# Side-chain swaps in a nanobody against a bacterial DUF2442 protein

Target, a bacterial DUF2442 domain-containing protein: MYKIVKVEALDGYRLRVIFDDGVAGIVDLSERLFGPVFEPLKDPAYFRQVGIDEFGAVCWPNGADLAPDALHTRLRNQTTAAA

Starting nanobody (VHH): QVQLVETGGGLVQPGGSLRLSCTASGFTVGDAAMNWVRQAPGKGLEWLSGIGASSGSTYYADSVKGRFTISRDNAKNTLYLQMNSLQPDDTAVYFCAKRKPFDPYIRDPLKALDYWGQGTQVTVSS

The two are predicted to dock like this:
Amino acid sequence: MYKIVKVEALDGYRLRVIFDDGVAGIVDLSERLFGPVFEPLKDPAYFRQVGIDEFGAVCWPNGADLAPDALHTRLRNQTTAAA
Amino acid sequence: QVQLVETGGGLVQPGGSLRLSCTASGFTVGDAAMNWVRQAPGKGLEWLSGIGASSGSTYYADSVKGRFTISRDNAKNTLYLQMNSLQPDDTAVYFCAKRKPFDPYIRDPLKALDYWGQGTQVTVSS
């Protein structure tokens, strides 16, 4: 449903993301990097290899990906508090 | 050895429903992004739907959004496509396909696919 059009890795396991509907913000992933697929992302050099896959979702080379609708909802809730 | 086998195709009347199945072997269906693609008579390939590997997020082409639902059952190593409200222009051979490892330079969902099933025919006609 929602597509990410820009992603940028930031220090501290954070991502700056912009959606196709203009929703934008920073997502902190530091508490979620566990399990076989996400553990490799603890390496900062690997974390910075993040991209946008063919569906408009955040993805890393090992196939780790993030649900765009969940991120979109999270960012909308964050914009009512702070950017 | 990777194999994908589609089943569930057939003849259906307009407005009808079908569920396609794609049984995978040689890999675990939950470890790769999986896709459905179709080819109508005399037309090129049309990407329809995808499901993300780790996230399980679902994606749809506008032409099928709201009518088709992709899902998977990791215990059966099987991918599904539930097709509702079928119309004659949905007539096509339907393929399931496995995505290649992620490549940030591939933007076309069709170019991202490395293994395909044999296809199953769906015909929507009175």

The site on the target comprised a strand and acidic turn (G51 to F55), the neighbouring C59 to P61, and a loop running through G63 and D65. The binder's CDR3 lay against the strand and turn, its CDR2 serines hydrogen-bonded to target D65, and its W47 and Y59 rested against target F55. Numbering is sequential along each chain and follows no antibody scheme.

All structures and binding effects described here were computed, and none was measured. Each mutant was compared with its parent, the best design at that point.

## CDR3 and the acidic turn

The CDR3 swap R107->F was predicted to destabilize the complex. The arginine had hydrogen-bonded to the backbone of target I52 and D53, and the mutant could not be placed reliably. A rigid, nonpolar ring may suit this polar edge poorly.

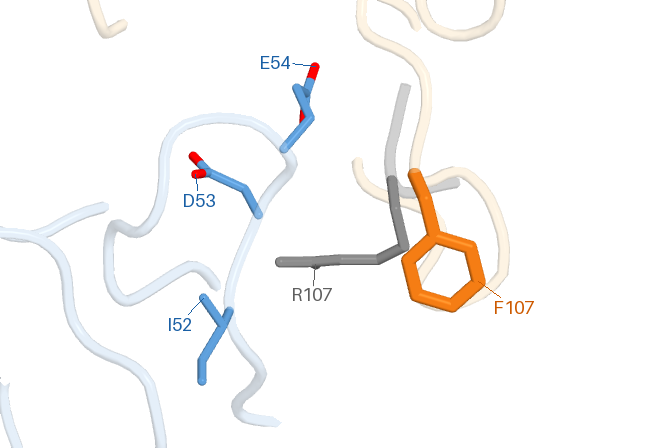
R107->F beside target I52, D53 and E54, with the old side chain in gray, the new one in orange and target residues in blue. The close-ups each come from a single predicted structure, whose polar contacts are dashed; some don't hold up in repeat predictions, and the text doesn't count them.

D103->N, also in CDR3, left computed binding about level and was not kept. Neither side chain touched the target consistently. Binder R107 lost its hydrogen bonds to the target backbone at no evident cost, suggesting that those bonds were dispensable.

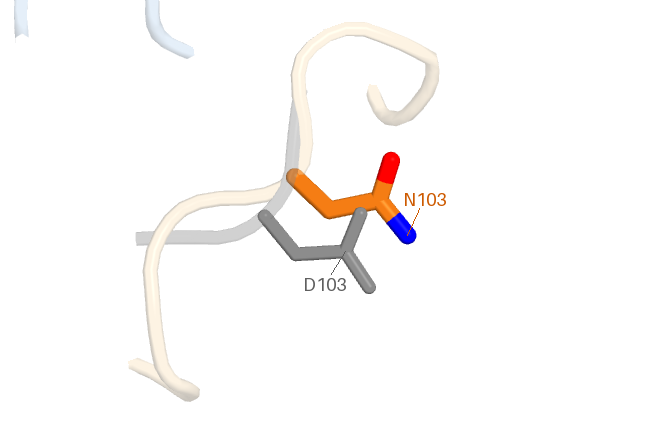
D103->N, with no target residue near enough to be drawn.

With R99->I in CDR3, computed binding went down. The arginine had formed salt bridges with target D53 and E54, which a short, uncharged isoleucine cannot do. The mutant had no well-defined binding mode, plausibly because this charge pairing was gone.

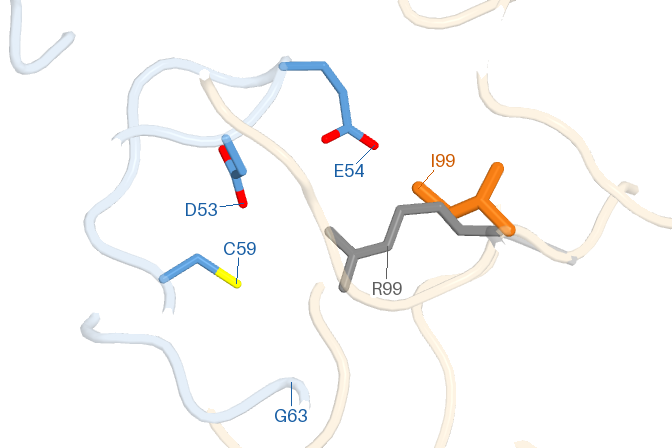
R99->I laid onto the parent's pose, near target D53, E54, C59 and G63.

## Around target F55 and its acidic neighbours

The CDR2 mutant G50->I came out behind in the prediction. The glycine had only grazed target F55, and isoleucine gave no dependable model of the complex. There may have been too little room for a branched side chain.

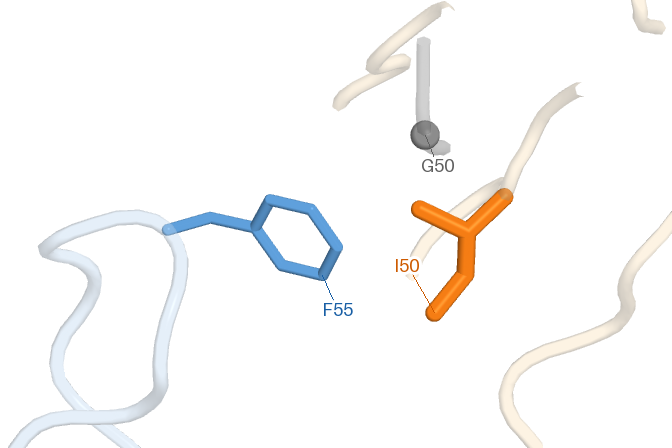
G50->I next to target F55.

R99->F lowered computed binding. The salt bridges to target D53 and E54 were again impossible, and the binder's placement was uncertain. Since neither an aliphatic nor an aromatic group could stand in for arginine, its positive charge probably mattered.

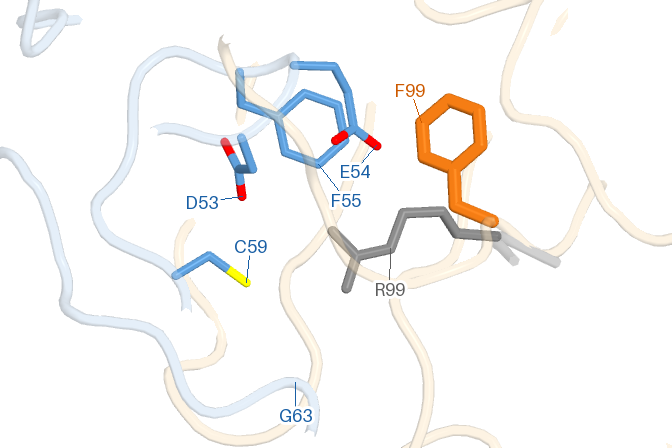
R99->F superimposed on the parent's pose, near target D53, E54 and F55.

In CDR2, Y59->N was predicted to destabilize the complex. The tyrosine had lain against target F55, whereas the mutant found no convincing position. A small polar amide presumably offered the target's ring too little nonpolar surface.

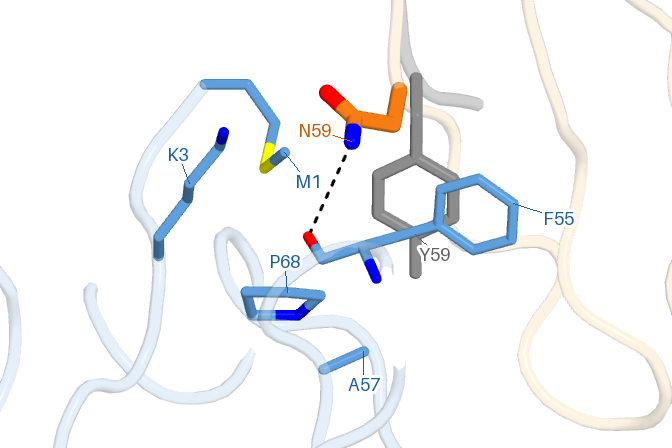
Y59->N with target M1, F55, A57 and P68.

The CDR3 swap P109->I made little difference to predicted binding, and proline stayed. Proline had contacted target E54, while isoleucine reached both E54 and F55. The added contact brought no evident benefit.

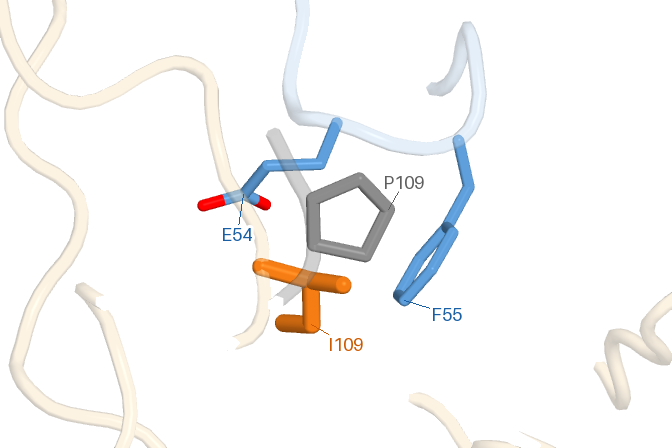
P109->I beside target E54 and F55.

## CDR2 at target D65, and CDR3 along the strand

A33->S + N35->G + G52->V + S54->G, spanning CDR1 and CDR2, came out behind in the prediction. In the parent, A33 had no lasting contact, N35 brushed target F55, G52 brushed target D65, and S54 hydrogen-bonded to that aspartate's side chain and backbone. The mutant's orientation was unresolved, and no single swap could be blamed.

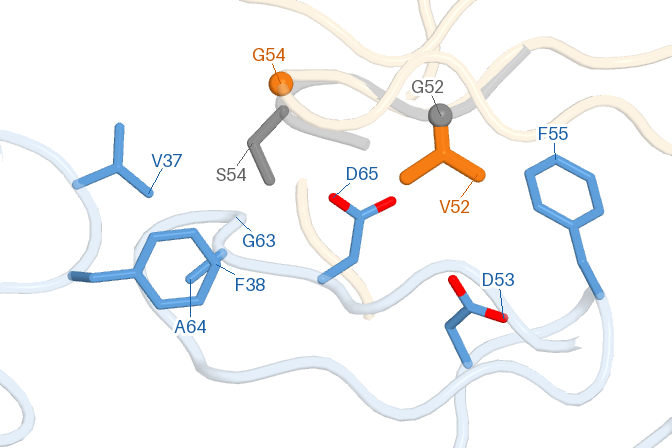
S54->G and G52->V laid onto the parent's pose, near target V37, G63, A64 and D65.

Computed binding fell with P109->G. The proline had rested on target E54, and the glycine mutant yielded no trustworthy complex. Because isoleucine had been tolerated, the position probably needed some side-chain bulk, either for contact or to restrain the loop.

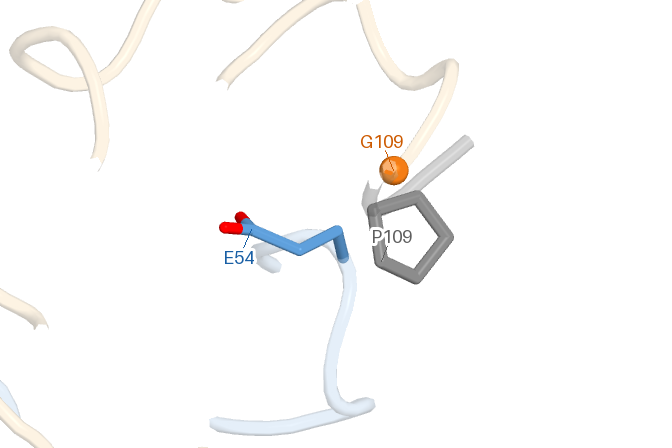
P109->G overlaid on the parent's pose, beside target E54.

S55->G in CDR2 was predicted to be destabilizing. The serine had hydrogen-bonded to target D65 through both backbone and hydroxyl, and had fitted against target D65, L66 and A67. The mutant could not be positioned with certainty, perhaps because glycine lacks the hydroxyl and loosens the loop.

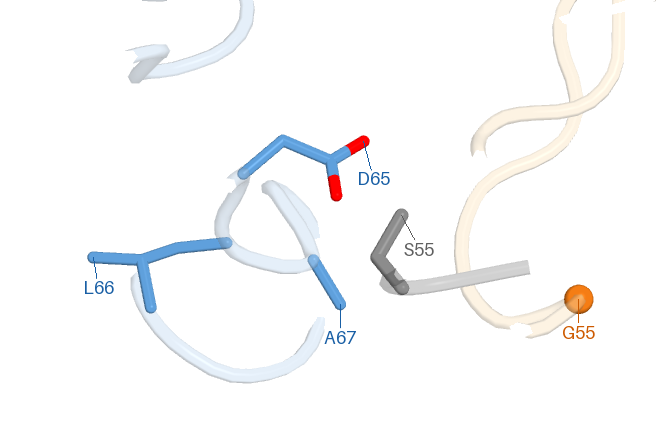
S55->G laid onto the parent's pose, with target D65, L66 and A67.

D31->T + G52->S + S54->G + F102->W, spanning all three CDRs, came out ahead in the prediction and became the parent. In CDR2, S52 gained a hydrogen bond to target D65. G54 gave up the serine's side-chain bonds but kept a backbone bond to that aspartate and added one to the backbone of target G63, against which binder A53 now settled.

In CDR3, W102 covered the same target patch as phenylalanine (G51 to D53 and C59 to W60 and P61) and added a main-chain hydrogen bond with target P61. T31 lightly touched target N62, where D31 had made no regular contact. A closer backbone fit may explain the gain, but the swaps were not tested separately.

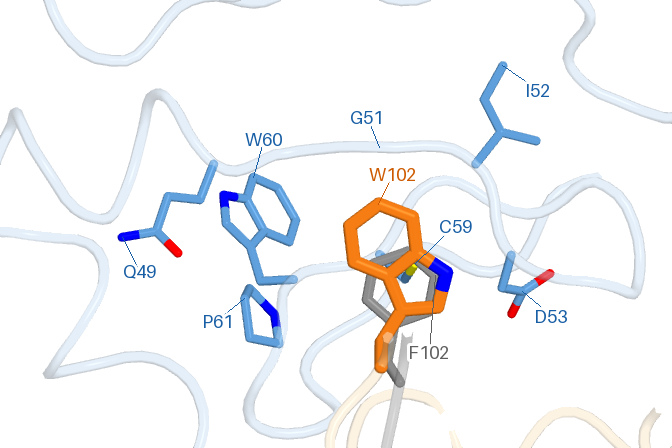
F102->W against target G51, I52, D53, C59, W60 and P61.

Y59->R sent computed binding down. The tyrosine had contacted target M1 and F55 in this parent, while arginine kept F55 and formed a salt bridge with target D53. However, binder G54 and S55 lost their backbone hydrogen bonds to the target's G63 to D65 loop, which probably outweighed the new charge pair.

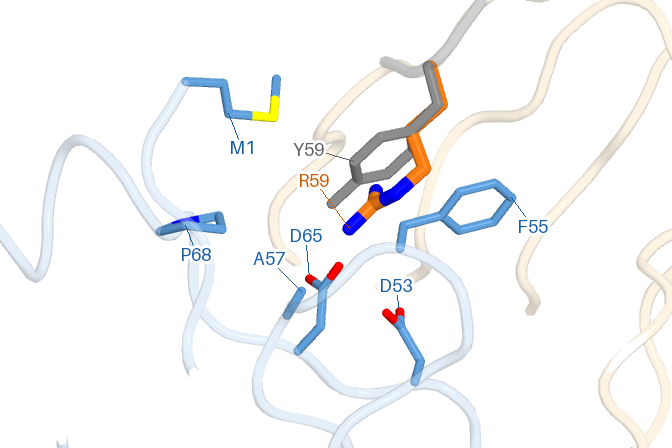
Y59->R among target M1, D53, F55 and D65.

S52->K + W102->Y + P109->I + L110->D came out far behind in the prediction, with no reliable binding geometry. In the parent, S52 had bonded to target D65, W102 had covered the strand patch, P109 had met target F55, and L110 had no persistent contact. Lysine may have crowded the snug CDR2 site, although the other swaps could have contributed.

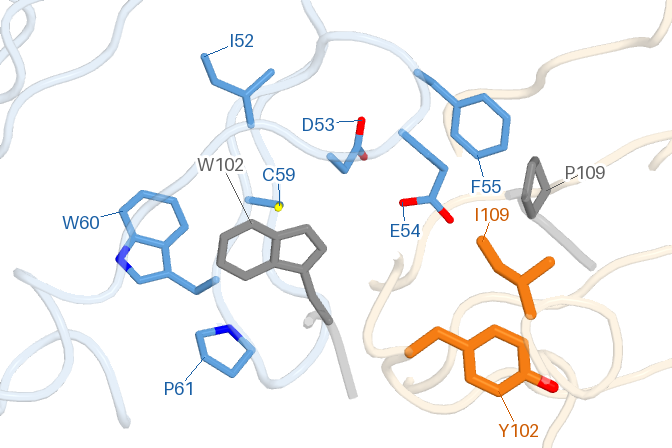
W102->Y and P109->I laid onto the parent's pose, near target I52 to F55 and C59 to P61.

Computed binding was essentially unchanged by A53->G + G54->S + S57->T + W102->F, and the parent was retained. Binder G53 only skimmed target G63 and D65, and F102 lost the contacts with target P61. Meanwhile, S54 hydrogen-bonded to target G63 and D65 and touched V37, and T57 leaned on target M1 and P68. Gains and losses may have cancelled.

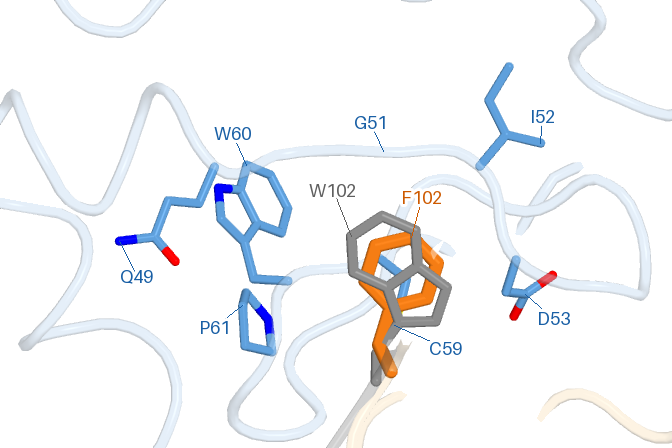
W102->F with target G51, I52, D53, C59, W60 and P61.

A53->G + W102->F + I106->R + R107->L was predicted to destabilize the complex greatly, and no credible arrangement emerged. In the parent, A53 had touched target G63, W102 had covered its patch, I106 had no stable contact, and R107 had bonded to the backbone of target I52 and D53. The first two swaps had just been tolerated in different company, casting suspicion on binder positions 106 and 107 without isolating either.

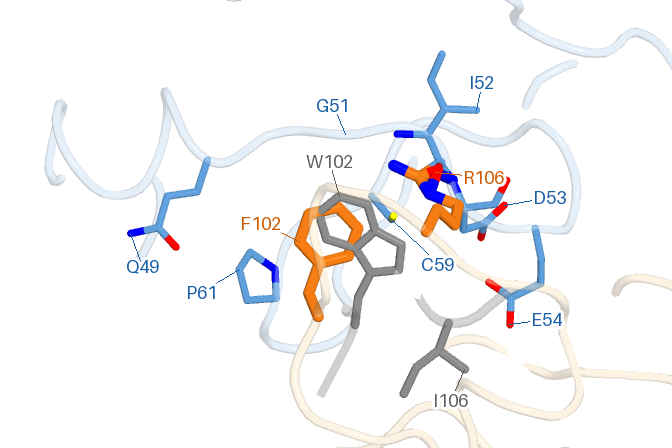
W102->F and I106->R near target I52, D53, E54, C59 and P61.

## The target's N-terminus, D65 loop and E54

With S57->T alone in CDR2, computed binding went up, and the swap was carried forward. Serine had made only glancing contact with target D65, A67 and P68, whereas threonine sat against target M1. Its extra methyl group likely supplied a small nonpolar surface for the methionine.

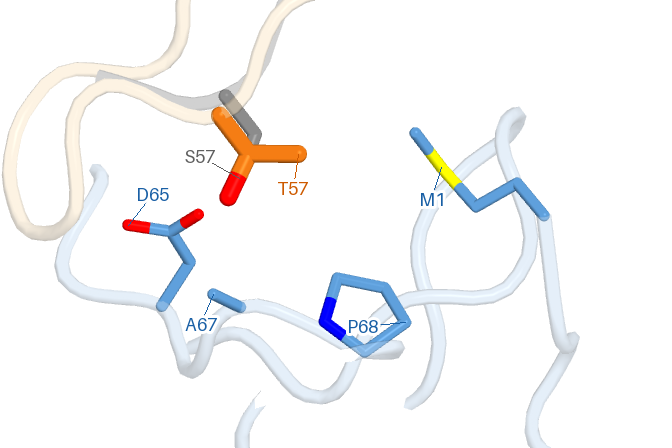
S57->T with target M1, D65, A67 and P68.

With S55->N, computed binding dropped sharply. The serine had hydrogen-bonded to target D65 and nestled against A67, and the mutant had no clear placement. As both glycine and the larger asparagine fared poorly, this position appeared to need a compact hydroxyl side chain.

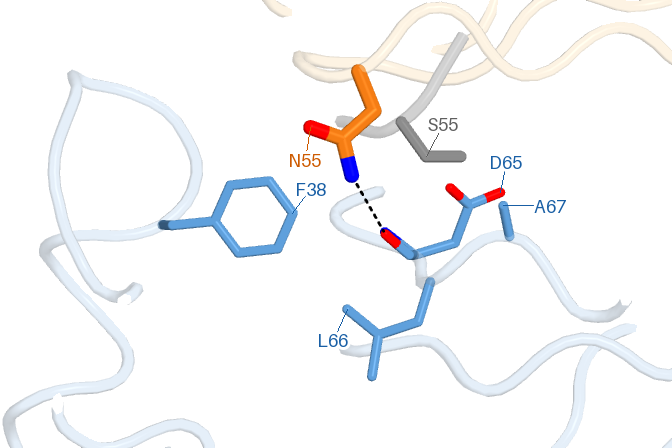
S55->N beside target F38, D65, L66 and A67.

The CDR3 swap D108->S was predicted to stabilize the complex and was kept. Aspartate had made no consistent contact, and serine only just reached target E54, but binder I106 and P109 now closed against that glutamate. Binder R107 lost its hydrogen bonds to the backbone of target I52 and D53. Removing a negative charge near the acidic turn may have eased repulsion and let the loop resettle.

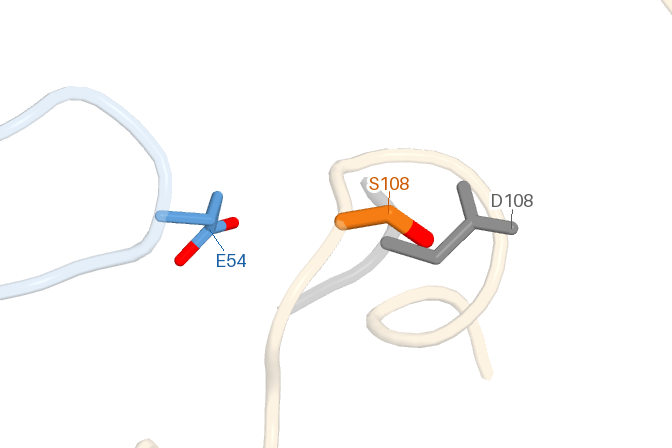
D108->S next to target E54.

## The whole interface

The best design carried D31->T + G52->S + S54->G + S57->T + F102->W + D108->S. It came out far ahead of the starting nanobody in the prediction, and its interface was modelled with moderate confidence.

Final sequence: QVQLVETGGGLVQPGGSLRLSCTASGFTVGTAAMNWVRQAPGKGLEWLSGISAGSGTTYYADSVKGRFTISRDNAKNTLYLQMNSLQPDDTAVYFCAKRKPWDPYIRSPLKALDYWGQGTQVTVSS

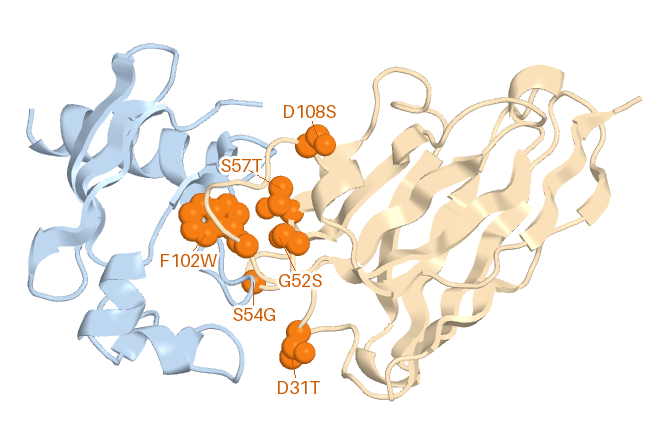
The final complex, with the target in pale blue, the binder in pale orange and side chains that differ from the start as orange spheres.

The predictions favored a compact CDR2 that surrounded target D65 with hydrogen-bond donors: serines at binder positions 52 and 55, and the backbone of a small residue at 54. They also favored nonpolar cover for target F55 and M1, supplied by the binder's framework W47, aromatic Y59, T57 and a residue with some bulk at 109. In CDR3, the preferred features were arginine at 99 to pair with the target's acidic turn, a large aromatic at 102 over the patch from target G51 to P61, and neutral serine over aspartate at 108.

The predictions disfavored hydrophobic replacements for the binder's R99 or R107, added bulk at 50, glycine at 109, and both replacements tried at each of 55 and 59. A new salt bridge was not favored when it came at the expense of CDR2's backbone hydrogen bonds.